The target was the bacterial ATP synthase epsilon chain.

Target sequence: MSSATMTTENTFKFALVSPERILMSEDIKMVTVPGDDGDFGVLPNHAPLLSSLRDGIAVILRADGTEEKVFVSGGFADVNDNVCTILAEDAAALSDLDRAALEAEREKTSEHLKMVDEEEHDDLIKRTRLVRKLERIETKLALIA

Starting binder: MSELEKIFRKVARSALEHMEKNGDKYGNPEEKKEGIKELKKILGADDDDELVEKLFDFLVKFLKRFQ

Predicted structure:
């Protein structure tokens, strides 16, 4: 029985958030994250940890045994008191990615970058932000190809 | 206070605790002291509508320096 109390004892609280929204907040069995020094897994009662993440896929094993794969970029993981939180500048469940929407966003962002290069020379912060956004879009498109 | 802000504040407090307990991981004593002071300043601004963005930017920037 997937809702049994004994199953709950093999879980911990997990949250995945970006500055804009909460993507996930639930009890889970495990998460594997793309740490800068290599992939690592978080299980119940993991020691305290604060680690930066490279761009990649977090793999969440839910309490019911199903897996969820989430793209994360520009983030870090915090583990403390049996709670794991991933903060990411950009995060999206792979199952929620829409090719047509990503292609439209790529076109819009590319046009914006052209305008910055032609009309707003030396706005390096804005240019860097747009280039980074394009890199994330390309990565997402590759992941759902 | 939004639920998202509550989560960010909780993570920031957890990070602060980690920095205070694990001093040799987070730069020299002056860098650690400066980082702790800045994080406490951001956390003390209750009515800042850019709080989540400021906390995120601080945490990412700080971790890059020491990871």
């Amino acid at each position: 029985m997937s809702s049994a109390t004994m199953t709950t004892e093999n879980t911990f609280k997990f949250a995945l958030v970006s500055p804009e929204r909460i993507l996930m907040s639930e009890d889970i069995k495990m998460v594997t994250v793309p740490g800068d020094d290599g992939d690592f897994g978080v299980l119940p009662n993991h020691a305290p940890l604060l680690s930066s993440l490279r761009d990649g896929i977090a793999v969440i094993l839910r309490a019911d045994g199903t897996e969820e794969k989430v793209f994360v970029s520009g983030g870090f993981a915090d583990v403390n008191d049996n709670v794991c939180t991933i903060l990411a500048e950009d995060a999206a469940a792979l199952s929620d990615l829409d090719r047509a929407a990503l292609e439209a966003e790529r076109e819009k962002t590319s046009e914006h970058l052209k305008m910055v290069d032609e009309e707003e020379h030396d706005d390096l912060i804005k240019r860097t932000r747009l280039v980074r956004k394009l890199e994330r879009i390309e990565t997402k498109l590759a992941l759902i190809a | 206070m939004s639920e998202l802000e509550k989560i960010f504040r909780k993570v920031a407090r957890s990070a602060l605790e980690h920095m205070e307990k694990n001093g040799d991981k987070y730069g020299n004593p002056e860098e650690k002291k400066e980082g702790i002071k800045e994080l406490k300043k951001i956390l003390g601004a209750d009515d800042d509508d850019e709080l989540v963005e400021k906390l995120f930017d601080f945490l990412v920037k700080f971790l890059k320096r020491f990871q």

All structures and binding effects described here were predicted by computer, not measured in a laboratory.

## Trial 1

The starting binder was the first template, the best design so far. It received I7->L, F56->V and L59->E. I7 had rested on the target's V17 and I22, F56 on its P19, L87, A88 and E89, and L59 on its F76. Predicted binding fell sharply, and the complex could not be modelled reliably. Shrinking F56 and placing a charge beside a target ring may both have disrupted hydrophobic packing.

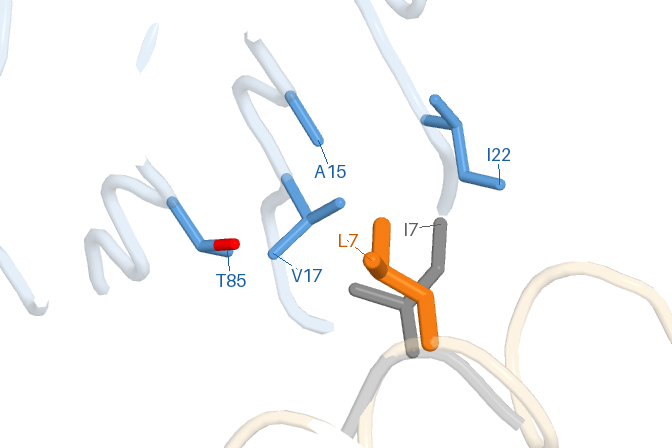
I7->L near target A15, V17, I22 and T85, with the old side chain gray, the new one orange and target residues blue. The close-ups each come from a single predicted structure, whose polar contacts are dashed; some don't hold up in repeat predictions, and the text doesn't count them.

## Trial 2

The changes were F8->M and E17->L. F8 had lain against target V17, S18 and L87, and E17 had hydrogen-bonded to target N80. For binding, the pair was predicted to be about neutral, so the template stayed. M8 kept only L87 and L17 made no lasting contact. The binder's F56 reached target S18, perhaps compensating, and the N80 bond appeared dispensable.

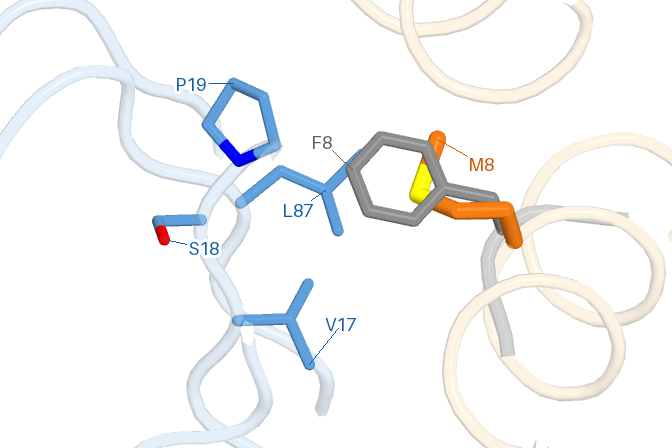
F8->M near target V17, S18, P19 and L87.

## Trial 3

D48->G, V52->I and E53->N all lay in the binder's third helix. Only V52 had consistently touched the target, at P19. The variant was predicted to bind tighter and became the template. I52 stayed on P19, while G48 and N53 remained outside the interface. Binder F56 gained target F76 and L59 gained target L50, though E3 and Q67 loosened their contacts. A larger hydrophobe or the removal of two negative charges near an acidic target may have helped.

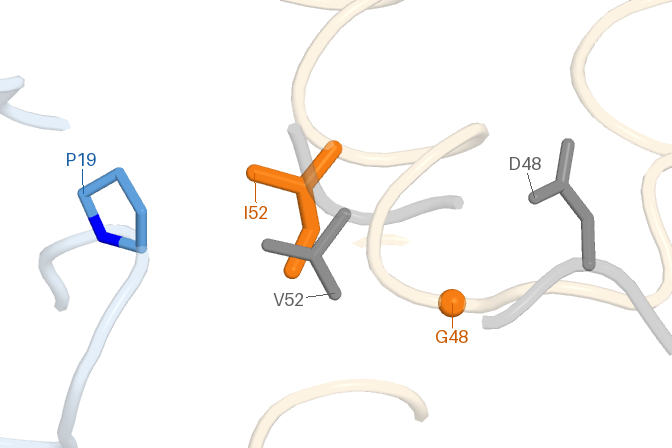
V52->I and D48->G, shown with target P19.

## Trial 4

V60->L was paired with R65->T. V60 had leaned on target F76, whereas R65 had no regular partner on the target. Computed binding hardly changed, and neither change was kept. L60 still met F76 and T65 stayed out of contact, so the extra carbon at 60 apparently added little.

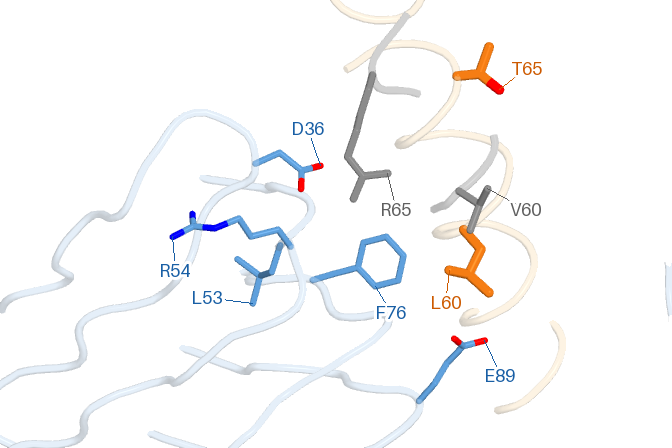
V60->L and R65->T, shown with target D36, L53, R54, F76 and E89.

## Trial 5

The first helix received E3->H, I7->M and E17->R. E3 had grazed target I22, and I7 had covered target V17 and I22. E17 had bonded to target N80, close to the like-charged D81. The set was predicted to be detrimental and was dropped. H3 settled on I22, M7 added target A15, and R17 only brushed N80 and D81. These contacts did not clearly explain the loss, though flexible methionine may have fitted less snugly than isoleucine.

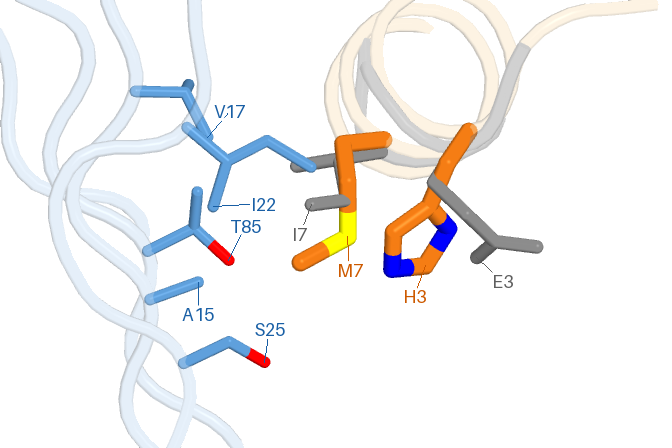
I7->M and E3->H near target A15, V17, I22, S25 and T85.

## Trial 6

Next came I7->T and S14->K. I7 had sat against target V17 and I22, and S14 had hydrogen-bonded to target D78 and N80. The variant was predicted to bind far more weakly than the template and was discarded. No dependable bound arrangement emerged. Threonine offered less hydrophobic surface, and lysine may have been too long for the serine's place despite the nearby acid.

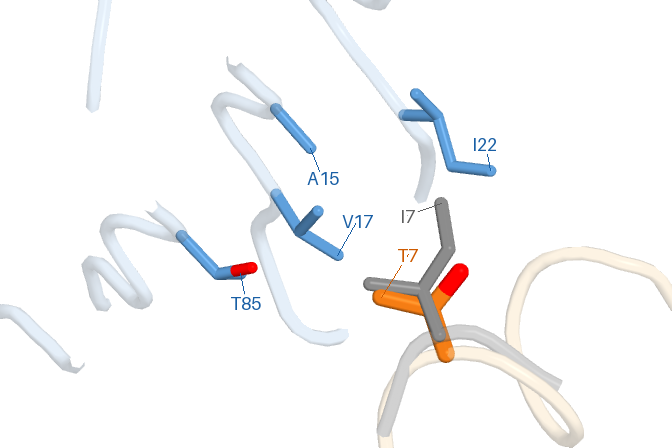
I7->T near target A15, V17, I22 and T85.

## Trial 7

This trial combined A15->K and H18->M. A15 had just reached target L50. H18 had contacted target P48, L49, L50 and N80 and hydrogen-bonded to D78. Predicted binding dropped steeply, leaving the template in place. K15 lay against L50, but M18 disengaged, and the binder's E17 and L59 lost target N80 and L50 respectively. Methionine probably could not replace histidine's polar ring, and lysine may have crowded the site.

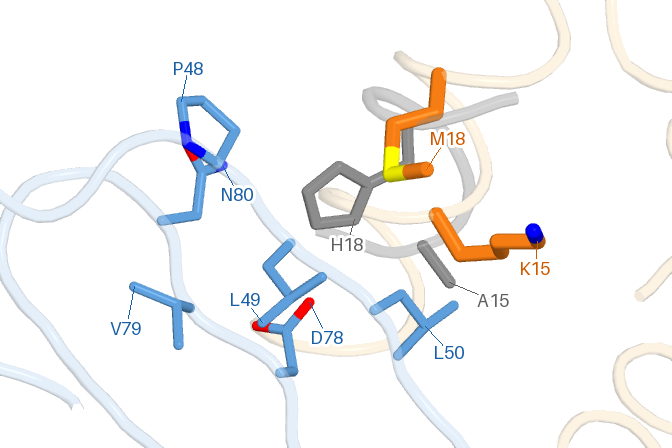
H18->M and A15->K near target P48, L49, L50, D78, V79 and N80.

## Trial 8

F8->Y and F58->W enlarged two binder rings. F8 had touched target V17, S18 and L87, while F58 had no persistent target contact. The pair was predicted to benefit binding and entered the template. Y8 kept all three contacts and added a hydrogen bond to the S18 backbone, while W58 skimmed target L50. Gaining a polar bond without giving up ring packing was the likeliest reason, though W58 may have contributed.

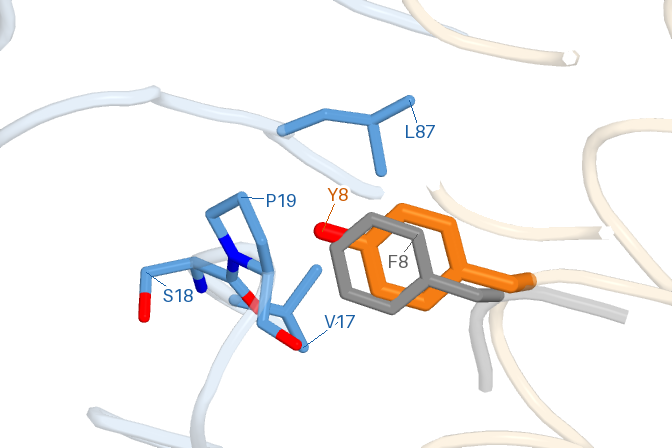
F8->Y near target V17, S18, P19 and L87.

## Trial 9

The changes were E3->L, I52->F and L59->F. These binder residues had contacted, in turn, target I22, P19, and both L50 and F76. Modelled binding was weaker than the template's, and the variant was set aside. All three kept their partners and F59 added target L87, but binder F56 lost P19 and Y8 shifted its hydrogen bond from target S18 to the P19 backbone. The two added rings may have displaced well-seated neighbours.

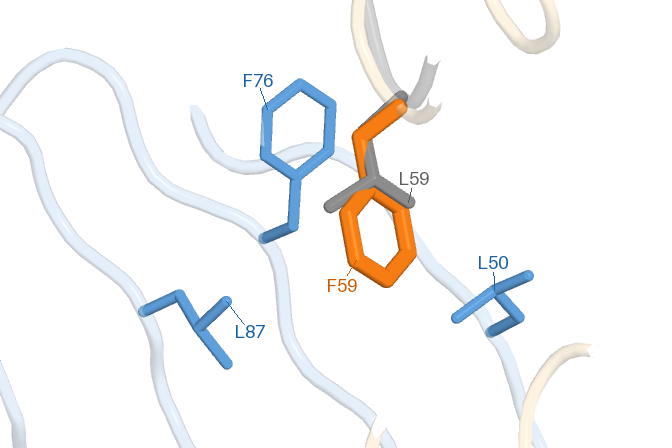
L59->F near target L50, F76 and L87.

## Trial 10

S14->N came with G27->L, in a binder loop. S14 had hydrogen-bonded to target D78 and N80, and G27 lay outside the interface. Predicted binding increased, and both changes were carried forward. N14 kept the D78 bond and nestled against D78 and N80, although it no longer bonded to N80. Its amide may have filled this polar site better. L27 did not engage the target, so any effect it had was presumably indirect.

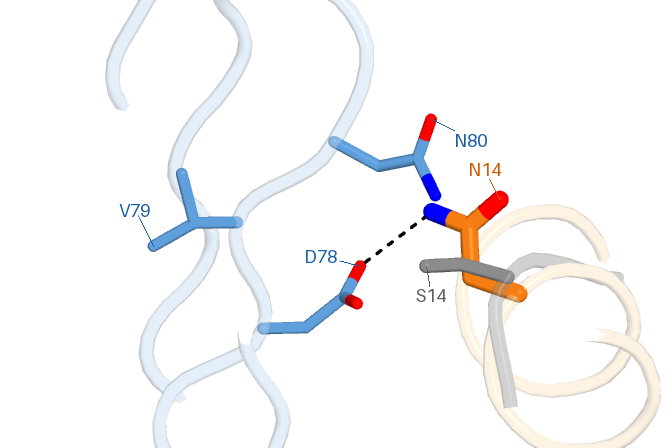
S14->N near target D78, V79 and N80.

## Trial 11

Y8->L, V11->S and L63->V each shrank a side chain. Y8 had held target V17, S18 and L87; V11 had met target D78, T85 and L87; and L63 had covered target L50, S51 and F76. The set was predicted to be highly detrimental and was rejected. L8 retained only L87, S11 bonded to D78 but left T85, and V63 kept its partners. One new polar bond probably could not offset the lost backbone bond and thinner hydrophobic packing.

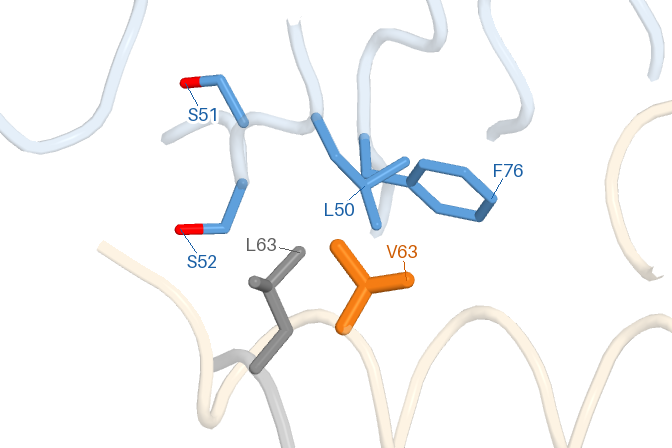
L63->V near target L50, S51, S52 and F76.

## Trial 12

H18->K was tried with Q67->Y at the binder's C-terminus. H18 had rested on target L50, and Q67 had hydrogen-bonded to target S52. The variant was expected to bind much more weakly, so the template stood. K18 still met L50, but Y67 only grazed L50 and S52. Binder E17, L59 and L63 lost target N80, L50 and S51 respectively, suggesting that this whole side of the interface had loosened.

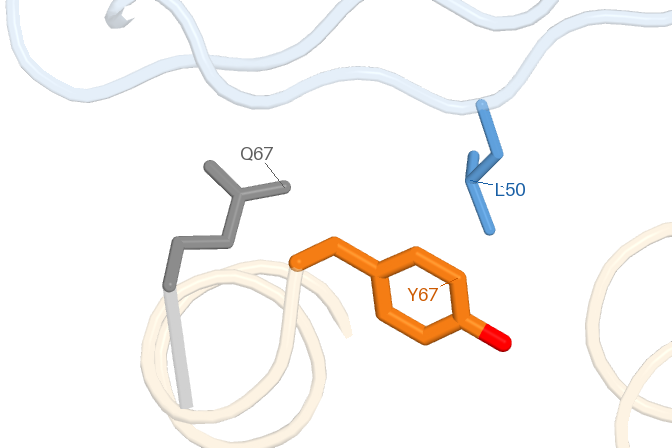
Q67->Y near target L50, with the old binder overlaid on the new pose.

## Trial 13

Y8->R and F56->L replaced two aromatic residues. Y8 had lain on target V17, S18 and L87, and F56 had spanned target P19, F76, L87, A88 and E89. Computed binding decreased greatly, and neither change was retained. R8 bonded to the P19 backbone but lost the tyrosine's contacts, and L56 fell short of F76. Binder N14 also lost its bond to target D78. A backbone bond apparently could not make up for the missing hydrophobic cover.

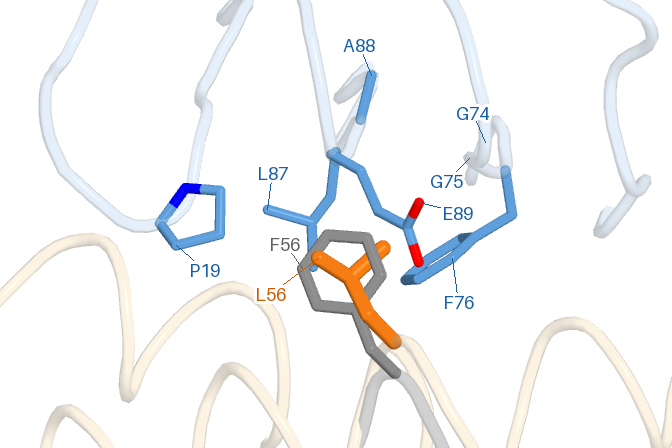
F56->L near target P19, G74, G75, F76, L87, A88 and E89.

## Trial 14

Y8->F and W58->F restored two starting residues. Y8 had bonded to the target's S18 backbone and touched V17 and L87, while W58 by then had no sustained target contact. The reversal was predicted to harm binding and was not adopted. F8 kept the packing without the bond, and F58 stayed clear of the target. Binder K64 also lost a salt bridge to target D36. This again pointed to the tyrosine hydroxyl, without separating it from the tryptophan.

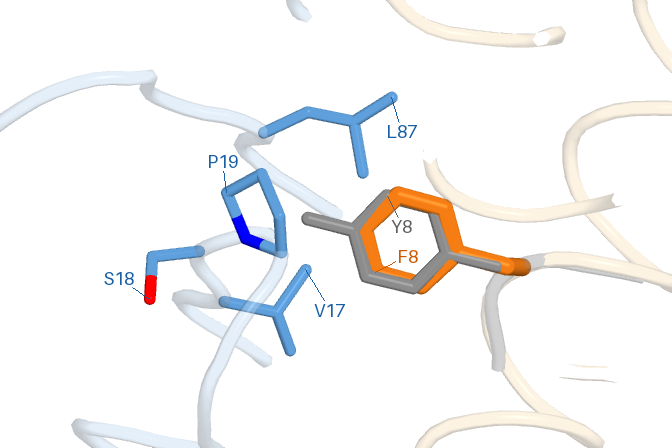
Y8->F near target V17, S18, P19 and L87.

## Trial 15

The changes were L59->I and Q67->N. L59 had bridged target L50 and F76, and Q67 had bonded to target S52. Predicted binding was far weaker than the template's, and both were dropped. I59 kept only F76, N67 merely brushed target D37, and binder K64 lost its salt bridge. Although chemically similar, both replacements seemed to lack the original shape or reach.

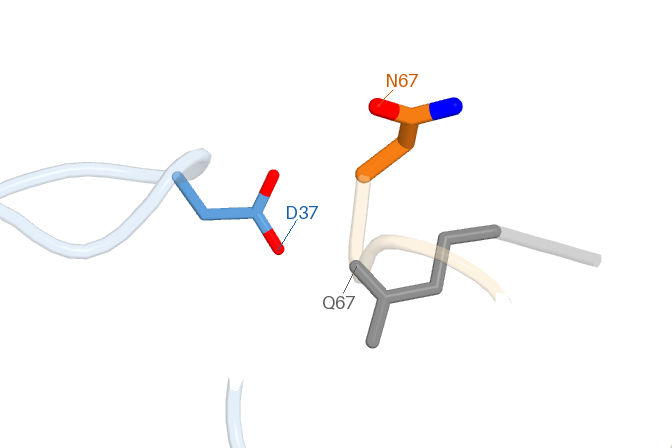
Q67->N near target D37, with the old binder overlaid on the new pose.

## Trial 16

I7->E, E17->D and L63->H were made together. I7 had covered target V17 and I22, E17 had bonded to target N80, and L63 had met target L50, S51 and F76. Predicted binding suffered a large decrease, and the template was unchanged. E7 formed a salt bridge with target K13, but binder L4 lost V17 and I22. D17 disengaged, and H63 traded L50 and S51 for target S52. Polar groups on two hydrophobic patches probably cost more than the bridge returned.

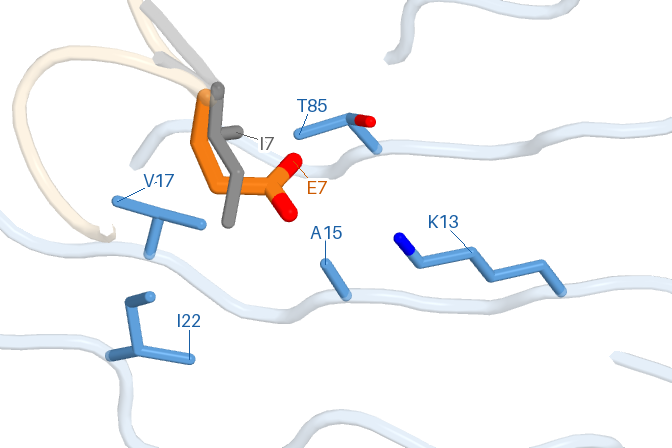
I7->E near target K13, A15, V17, I22 and T85.

## What the target wanted

The best design came from trial 10 and was predicted to bind far better than the start, with a confidently modelled interface. It carried F8->Y, S14->N, G27->L, D48->G, V52->I, E53->N and F58->W.

Final binder: MSELEKIYRKVARNALEHMEKNGDKYLNPEEKKEGIKELKKILGADDGDELINKLFDWLVKFLKRFQ

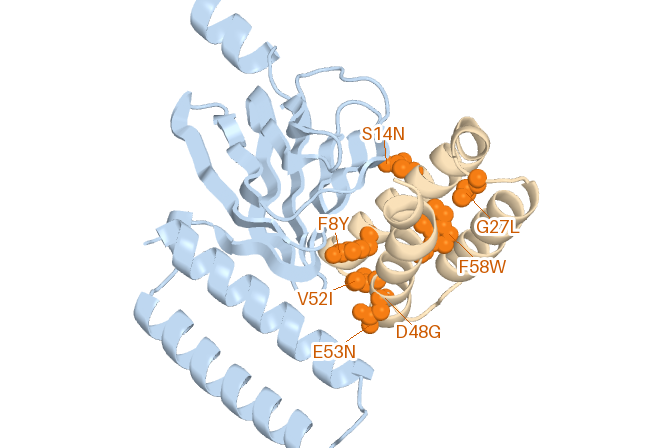
The whole final complex, with the target pale blue, the binder pale orange and side chains differing from the start as orange spheres.

Changes always came in groups, so preferences at single positions remained inferences. The predictions favored two binder helices laying hydrophobic side chains across the target's strands. In the first helix, L4 and I7 covered target V17 and I22, V11 met T85 and L87, and Y8 combined ring packing with a bond to the S18 backbone. In the third, I52 sat on target P19, F56 spanned P19, F76 and L87, and L59 and L63 covered L50 and F76.

Around this core, the predictions favored polar residues of suitable length: N14 at target D78, H18 beside L50, K64 at D36 and Q67 at S52. Binder positions 17, 60 and 65 appeared more tolerant. The changes to avoid, as modelled, were charged or polar replacements in the hydrophobic core, smaller residues at 56 or 63, added rings at 52 and 59 together, and even close substitutes for I7, L59 or Q67.